# Editing a minibinder against a Mor family protein

A tryptophan sits on a strand of the target, a Mor transcription activator family protein from Nevskia, with valines and positively charged side chains nearby. This was the site for a 76-residue minibinder, edited in successive trials. Nothing here was measured: every structure and every effect on binding is a computed prediction.

The target sequence: MNAAPATFPIDERLLPPVTRRIVGAIGVAPTIRLLKARGGTRLWVPKQSARSEVLIDILGRDLAEQLVKAFADDVVISLPKADKLLAQVRDAAIRLEHATGDSMAVLALRYDLTERHVLNIVQSSVRPVWRAPDRDLFGDVA

The starting binder: MSSSSLELLSRLERRFKEALPEDFRDDIERLFSHVRRMVSEGKIEEAAEVVKEYIYQARIDISEEDVEEVFREVAQ

Computed backbone of the complex, before any changes:
Amino acid sequence: MNAAPATFPIDERLLPPVTRRIVGAIGVAPTIRLLKARGGTRLWVPKQSARSEVLIDILGRDLAEQLVKAFADDVVISLPKADKLLAQVRDAAIRLEHATGDSMAVLALRYDLTERHVLNIVQSSVRPVWRAPDRDLFGDVA
Amino acid sequence: MSSSSLELLSRLERRFKEALPEDFRDDIERLFSHVRRMVSEGKIEEAAEVVKEYIYQARIDISEEDVEEVFREVAQ
């Protein structure tokens, strides 16, 4: 049986740059744990992960080591807040749950959103990102 | 940066080296190199916050109040 961990369809281009680097290093779910615990603060990056009890407590030994390696050239990271990543994860969950049969009203209550907001989330997943109309700006060359 | 600020930071760095195992020396030196750079740029309050974060993350037995006093003197 697979645990289907926290593999979320995230558009990394919409994340703050530091968040994108963290997700690339340790994955989406551990990044959420880190940013919920420490977002908006400064994080010291040790040369070895075991030197930070905070990182070990939040991430565990293996992921803390992966984070430290990915940020080896940084002494301190200013951690962004988790809001943009959490919104993307929430939106992905809403899209999946709608596709499997849950109504927009149920999802609005589950996620504490308006039905209009849920509709916008679900409908945005069926459209190409807006680059498709650039042909009008550049004519037929684009 | 003044030579008295350099002396204050060097004394604080020695205190960290005495409080931590020897294999932490590379981190302590890296942190204090960063801290000296911040102070030379006039970011004294930010430098103090970086040192206090290090104390917190590594559970170092150095009082945050002592750190603040050093950086207040650096700011003079």

The binder faced that tryptophan, W44, with its second and third helices. Each trial was compared with the template, meaning the best design up to that point.

## Trial 1: D26->S/Y56->M

The D26->S/Y56->M variant was predicted to be a much weaker binder than the template. In helix 2, D26 had rested against the target's K47 and formed a salt bridge with R51, while Y56 in helix 3 lay against the target's R38 and V54. The variant could not be placed reliably, so either the lost charge or the lost ring may have mattered.

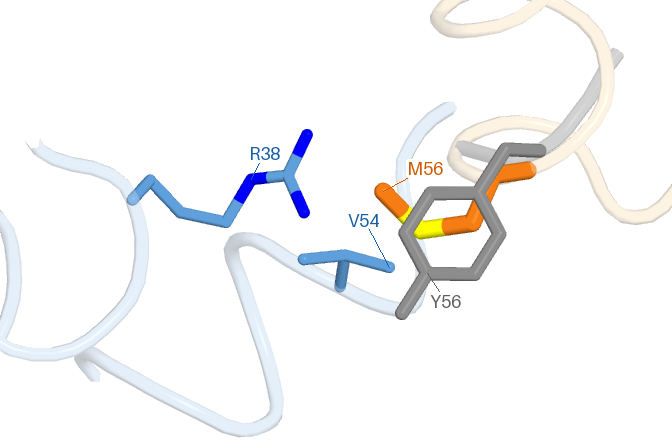
Y56->M beside target R38 and V54, with the old side chain in gray, the new one in orange and target residues in blue. These views use one predicted model apiece and draw its polar contacts as dashes; some don't hold up in repeat predictions, and the text doesn't count them.

## Trial 2: D26->S/R30->S

With D26->S/R30->S, predicted binding went down. R30, in helix 2, had hydrogen-bonded to the backbone of the target's V45 and D74 and leaned on K47 and V75. Serine is probably too short to do the same, but the pose was uncertain and D26 changed too.

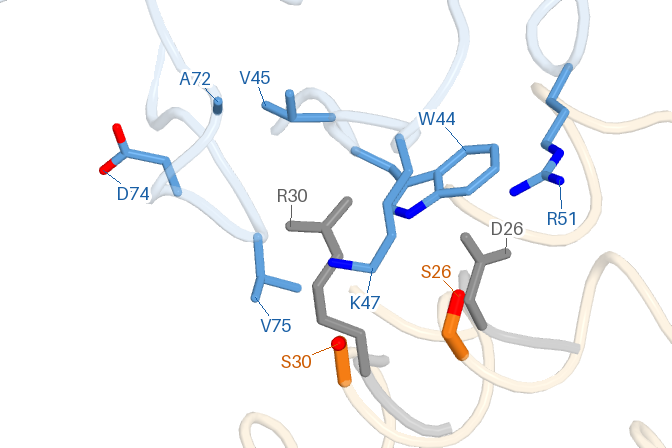
R30->S and D26->S near target K47, R51, D74 and V75.

## Trial 3: D26->E

The computed outcome of D26->E for engagement of the target was a loss. Glutamate keeps the negative charge but adds a carbon to the chain. No dependable pose emerged, though the result suggests that pairing with the target's R51 depended on reach as well as charge.

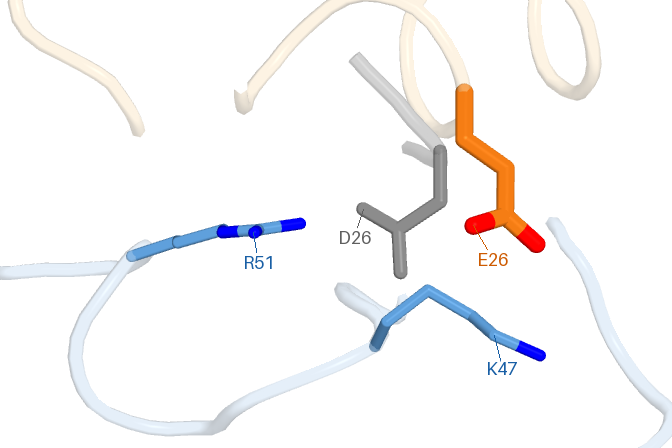
D26->E with target K47 and R51.

## Trial 4: D27->S

The D27->S variant was modelled as a weaker binder than the template. This helix 2 aspartate had touched the target's W44, P46, K47 and R51, hydrogen-bonding to the K47 backbone and forming a salt bridge with R51. Neutral serine cannot make that bridge, a likely cost, although its position was left unresolved.

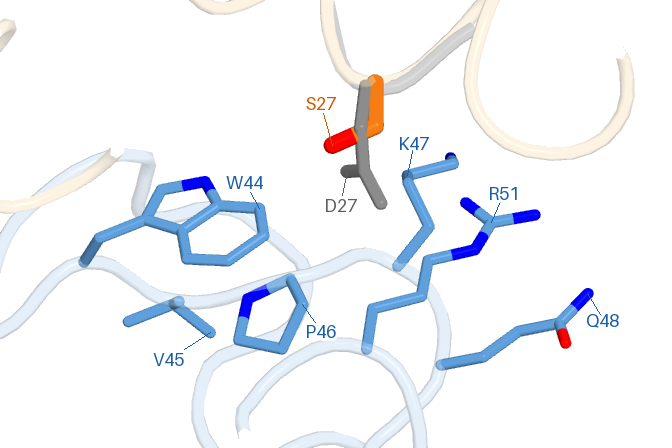
D27->S laid onto the template's pose, near target W44, P46, K47 and R51.

## Trial 5: F24->D/Q57->L

Making F24->D/Q57->L sent predicted binding sharply down, with no trustworthy pose. F24, in helix 2, had lain against the target's R51. Q57, in helix 3, had nestled among the target's L43, W44 and V54, with hydrogen bonds to S52 and the W44 backbone. Leucine has no amide for those bonds and aspartate has no ring, so either edit could have been responsible.

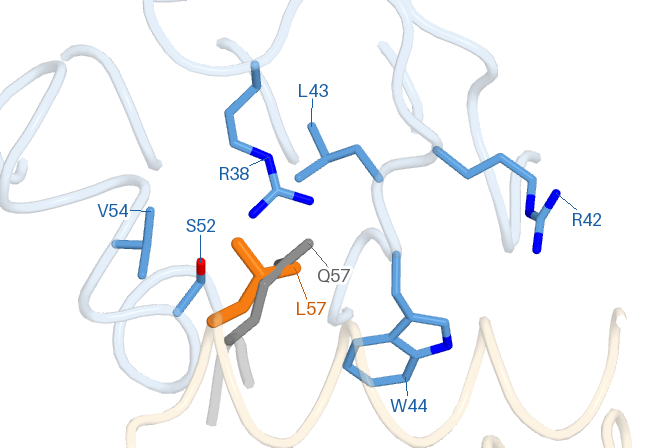
Q57->L among target L43, W44, S52 and V54.

## Trial 6: D27->Q/R30->F

For D27->Q/R30->F, the predicted outcome was a large loss. Glutamine removed the charge that paired with the target's R51, and phenylalanine removed the groups that bonded to the backbone of its V45 and D74. The binder's placement became doubtful, and the effects could not be separated.

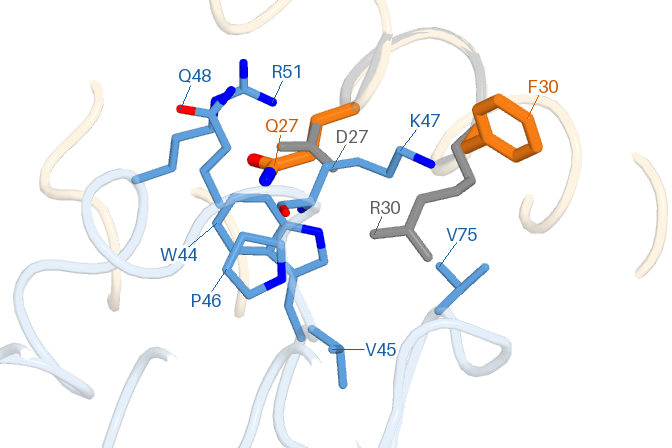
D27->Q and R30->F laid onto the template's pose, near target V45, K47, R51 and V75.

## Trial 7: R30->E/Q57->I

The R30->E/Q57->I variant was expected to bind far more weakly than the template. R30 had sat close to the target's like-charged K47, so an acid might seem a natural fit. But glutamate cannot donate hydrogen bonds to backbone carbonyls, and isoleucine cannot replace the amide of Q57. No reliable model showed which mattered more.

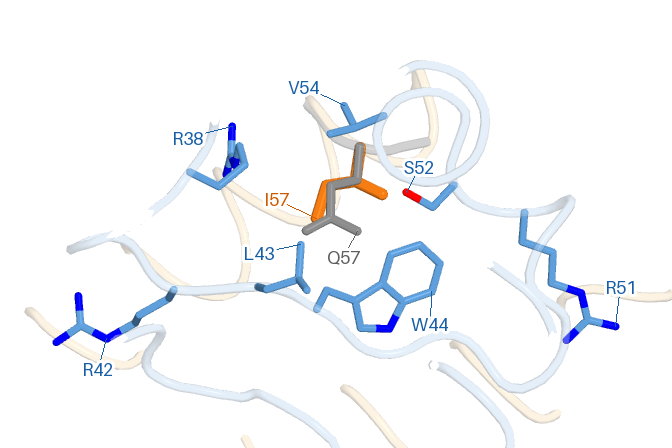
Q57->I laid onto the template's pose, near target L43, W44, S52 and V54.

## Trial 8: E46->T

With E46->T, predicted binding stayed about where it was. This helix 3 position traded its salt bridge to the target's R42 for simple contact, while the binder's V50 and E53 picked up contacts with the target's R42 and L43, respectively. The bridge appeared dispensable, perhaps offset by that packing. The template kept E46.

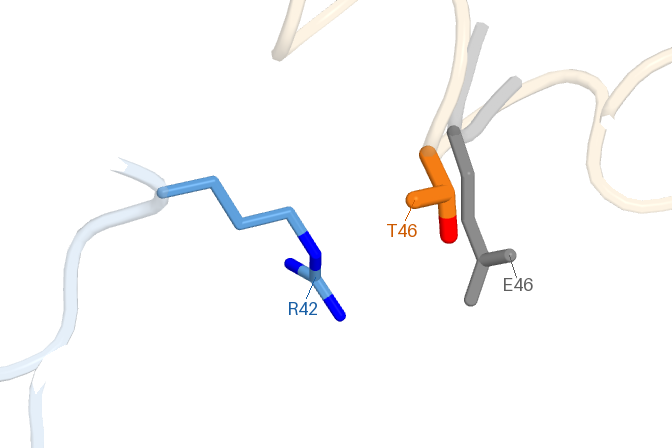
E46->T beside target R42.

## Trial 9: V50->R

The modelled outcome of V50->R was a large loss of binding. V50, in helix 3, had made a nonpolar contact with V76 on a target strand. Arginine may have been too bulky there, or repelled by the target's R42, but no convincing pose was available to check.

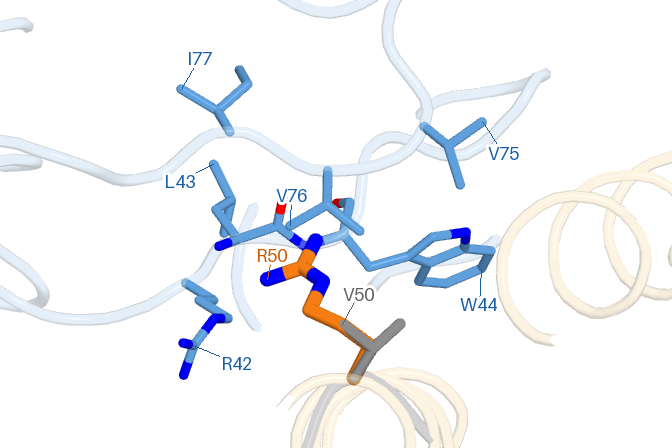
V50->R laid onto the template's pose, near target R42, V75 and V76.

## Trial 10: E46->K/R59->P

The E46->K/R59->P variant came out as a much weaker predicted binder, with an unsettled pose. Lysine put a positive charge where E46 had paired with the target's R42. Proline removed the salt bridge from R59, in a binder loop, to the target's E53, and would also constrain the backbone. Either change could explain the drop.

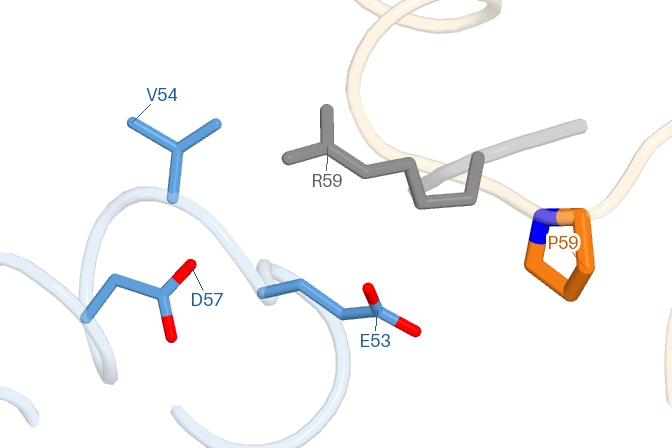
R59->P laid onto the template's pose, near target E53, V54 and D57.

## Trial 11: R30->V/V50->Y

Under R30->V/V50->Y, computed binding fell steeply. Valine cannot supply R30's hydrogen bonds to the target backbone, and tyrosine may have crowded the space beside the target's V76. Both explanations were tentative, since the complex could not be modelled with confidence.

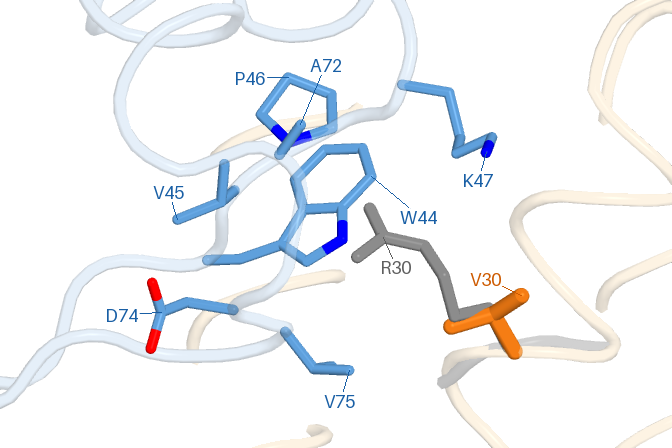
R30->V laid onto the template's pose, near target V45, K47, D74 and V75.

## Trial 12: L31->V

The predicted outcome of L31->V was a large improvement. In helix 2, L31 had only grazed the target's W44 and V75, whereas valine settled against W44. Elsewhere, packing was lost between binder D27 and target R51, and between binder Y56 and target R38. The shorter side chain may have let the helix sit better against the tryptophan, though the contacts hardly explain so large a gain. This variant became the template.

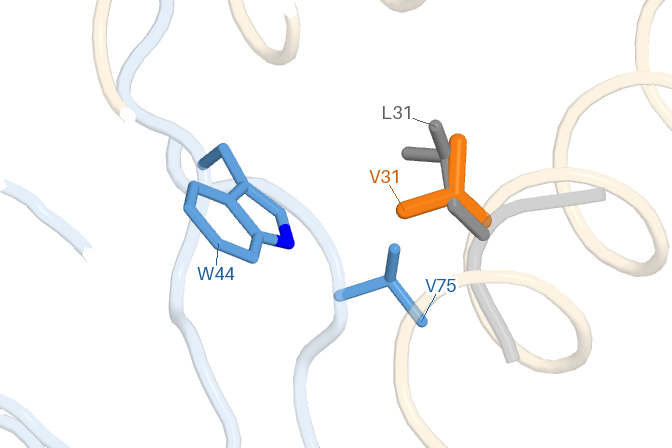
L31->V beside target W44 and V75.

## Trial 13: Q57->T

The Q57->T variant was predicted to bind much more weakly than the new template. Threonine is polar but shorter than glutamine, and probably could not reach both the target's S52 and the W44 backbone. The pose was uncertain, but this lone edit showed how much the predictions depended on Q57.

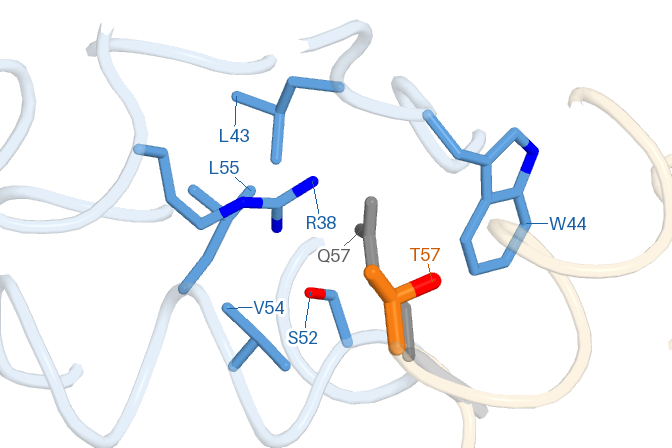
Q57->T near target L43, W44, S52 and V54.

## Trial 14: F24->W

After F24->W, expected binding stayed put. Tryptophan lay against the target's R51 as phenylalanine had, and the binder's Q57 gained contact with the target's L43. Either aromatic face seemed to suit the arginine, and the template kept F24.

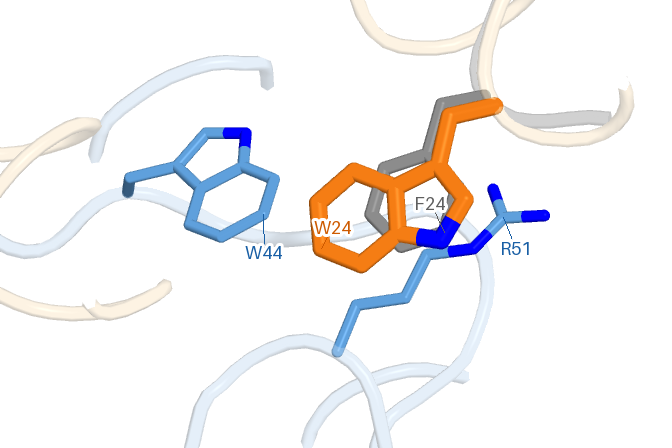
F24->W with target W44 and R51.

## Trial 15: R30->Y

For engagement of the target, R30->Y was computed to be a large loss. Tyrosine still touched the target's K47 and V75, but it hydrogen-bonded to the backbone of D73 instead of V45 and D74. The binder's D27 also regained its packing against the target's R51. With the other contacts at position 30 preserved, arginine's particular backbone bonds were the likely missing ingredient.

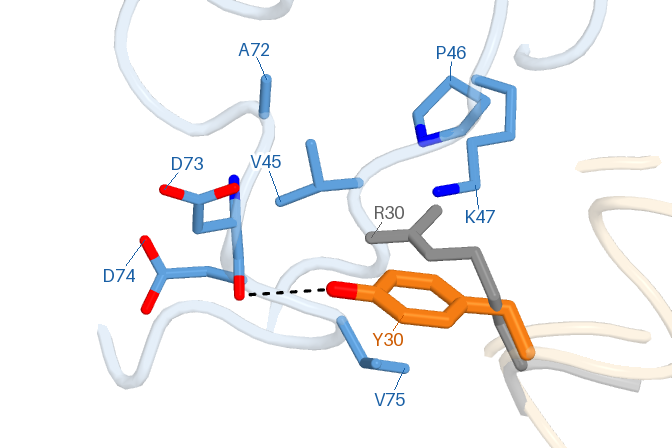
R30->Y near target V45, K47, D73, D74 and V75.

## Trial 16: Q57->F

The Q57->F variant was a far weaker binder than the template in the prediction, and had no clear placement. Phenylalanine offers ample surface for the target's W44 and V54, but its side chain cannot form glutamine's hydrogen bonds. Together with the threonine result, this suggested a need for both length and a polar tip.

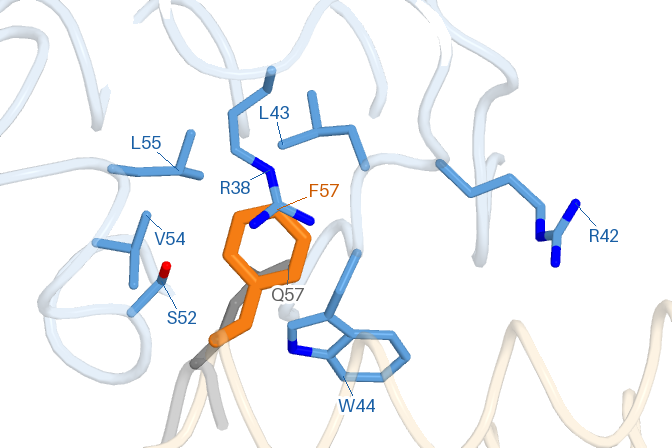
Q57->F near target L43, W44, S52 and V54.

## Trial 17: H34->V/Q57->I

With H34->V/Q57->I, modelled binding dropped a long way and the pose became unreliable. H34, in helix 2, had touched the target's V75, which valine might not reach. Losing the Q57 amide could have been enough by itself, so the trial said little about position 34.

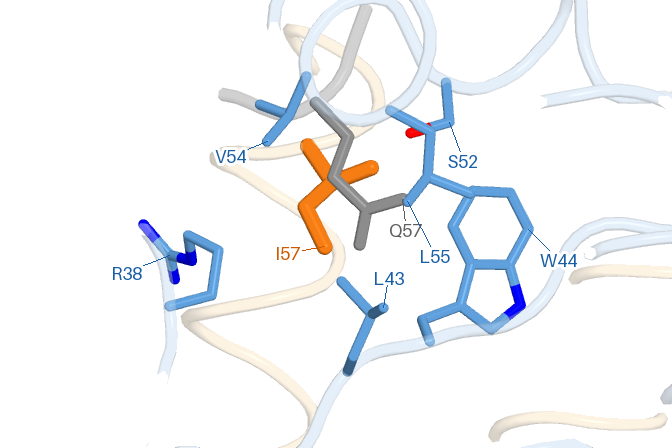
Q57->I near target L43, W44, S52 and V54.

## Trial 18: H34->Y/Y54->M

The outcome of H34->Y/Y54->M was a predicted improvement. Tyrosine extended the contact at position 34 from the target's V75 to V76 as well. In helix 3, methionine kept the contact Y54 had made with the target's W44, and the binder's F24 now reached W44 too. Broader cover of the valines and a more flexible neighbour for the tryptophan may both have helped, but neither edit was tested alone. Both went into the template.

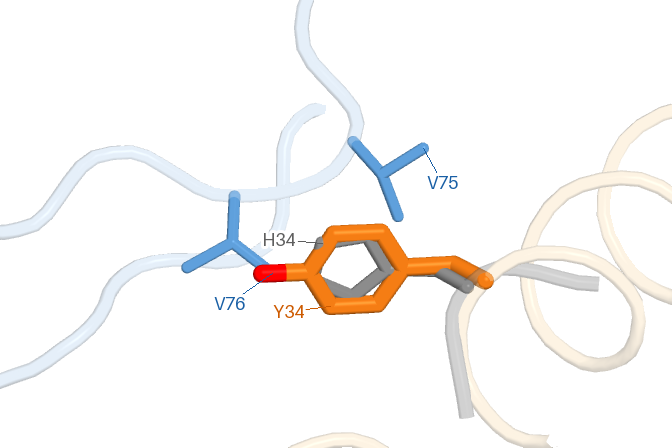
H34->Y beside target V75 and V76.

## Trial 19: E53->V/Q57->R

The E53->V/Q57->R variant was predicted to be much weaker than the template. The binder's E53, in helix 3, had formed a salt bridge with the target's R38 and touched L43 and W44. Valine removed that charge, while arginine put a longer, positive side chain in place of Q57. Without a credible pose, neither could be singled out.

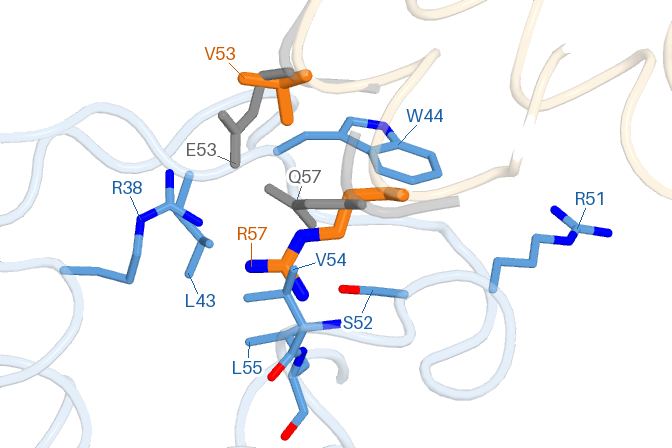
Q57->R and E53->V laid onto the template's pose, near target R38, L43, W44 and S52.

## The final design

The best design came from trial 18 and carried L31->V/H34->Y/Y54->M. It was predicted to bind far better than the starting design, with a confidently modelled interface.

Its sequence: MSSSSLELLSRLERRFKEALPEDFRDDIERVFSYVRRMVSEGKIEEAAEVVKEMIYQARIDISEEDVEEVFREVAQ

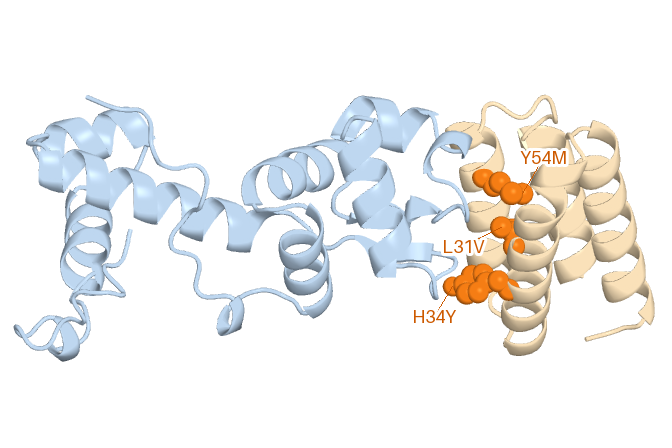
The whole final complex, with the target in pale blue, the binder in pale orange and side chains that differ from the start as orange spheres.

## What this target wants

The predictions favored a close, largely nonpolar fit around the target's W44, supplied by the binder's F24, V31, M54 and A58. Valine at position 31 gave the clearest gain, and position 24 accepted either aromatic tried. The binder's Y34 and V50 covered the target's V75 and V76, with the support for Y34 and M54 coming only as a pair.

Around that patch, the predictions favored precise polar contacts. These were binder Q57 for the target's S52 and W44 backbone, R30 for the backbone of V45 and D74, and aspartates at 26 and 27 for R51. Salt bridges from binder E53 to target R38 and from binder R59 to target E53 also remained, as did binder Y56 against target V54, though none was tested in isolation. The bridge from binder E46 appeared optional.

On this computed evidence, the edits to avoid were replacing Q57 or R30, lengthening D26, removing the acid at 27, and putting a bulky side chain such as arginine at 50.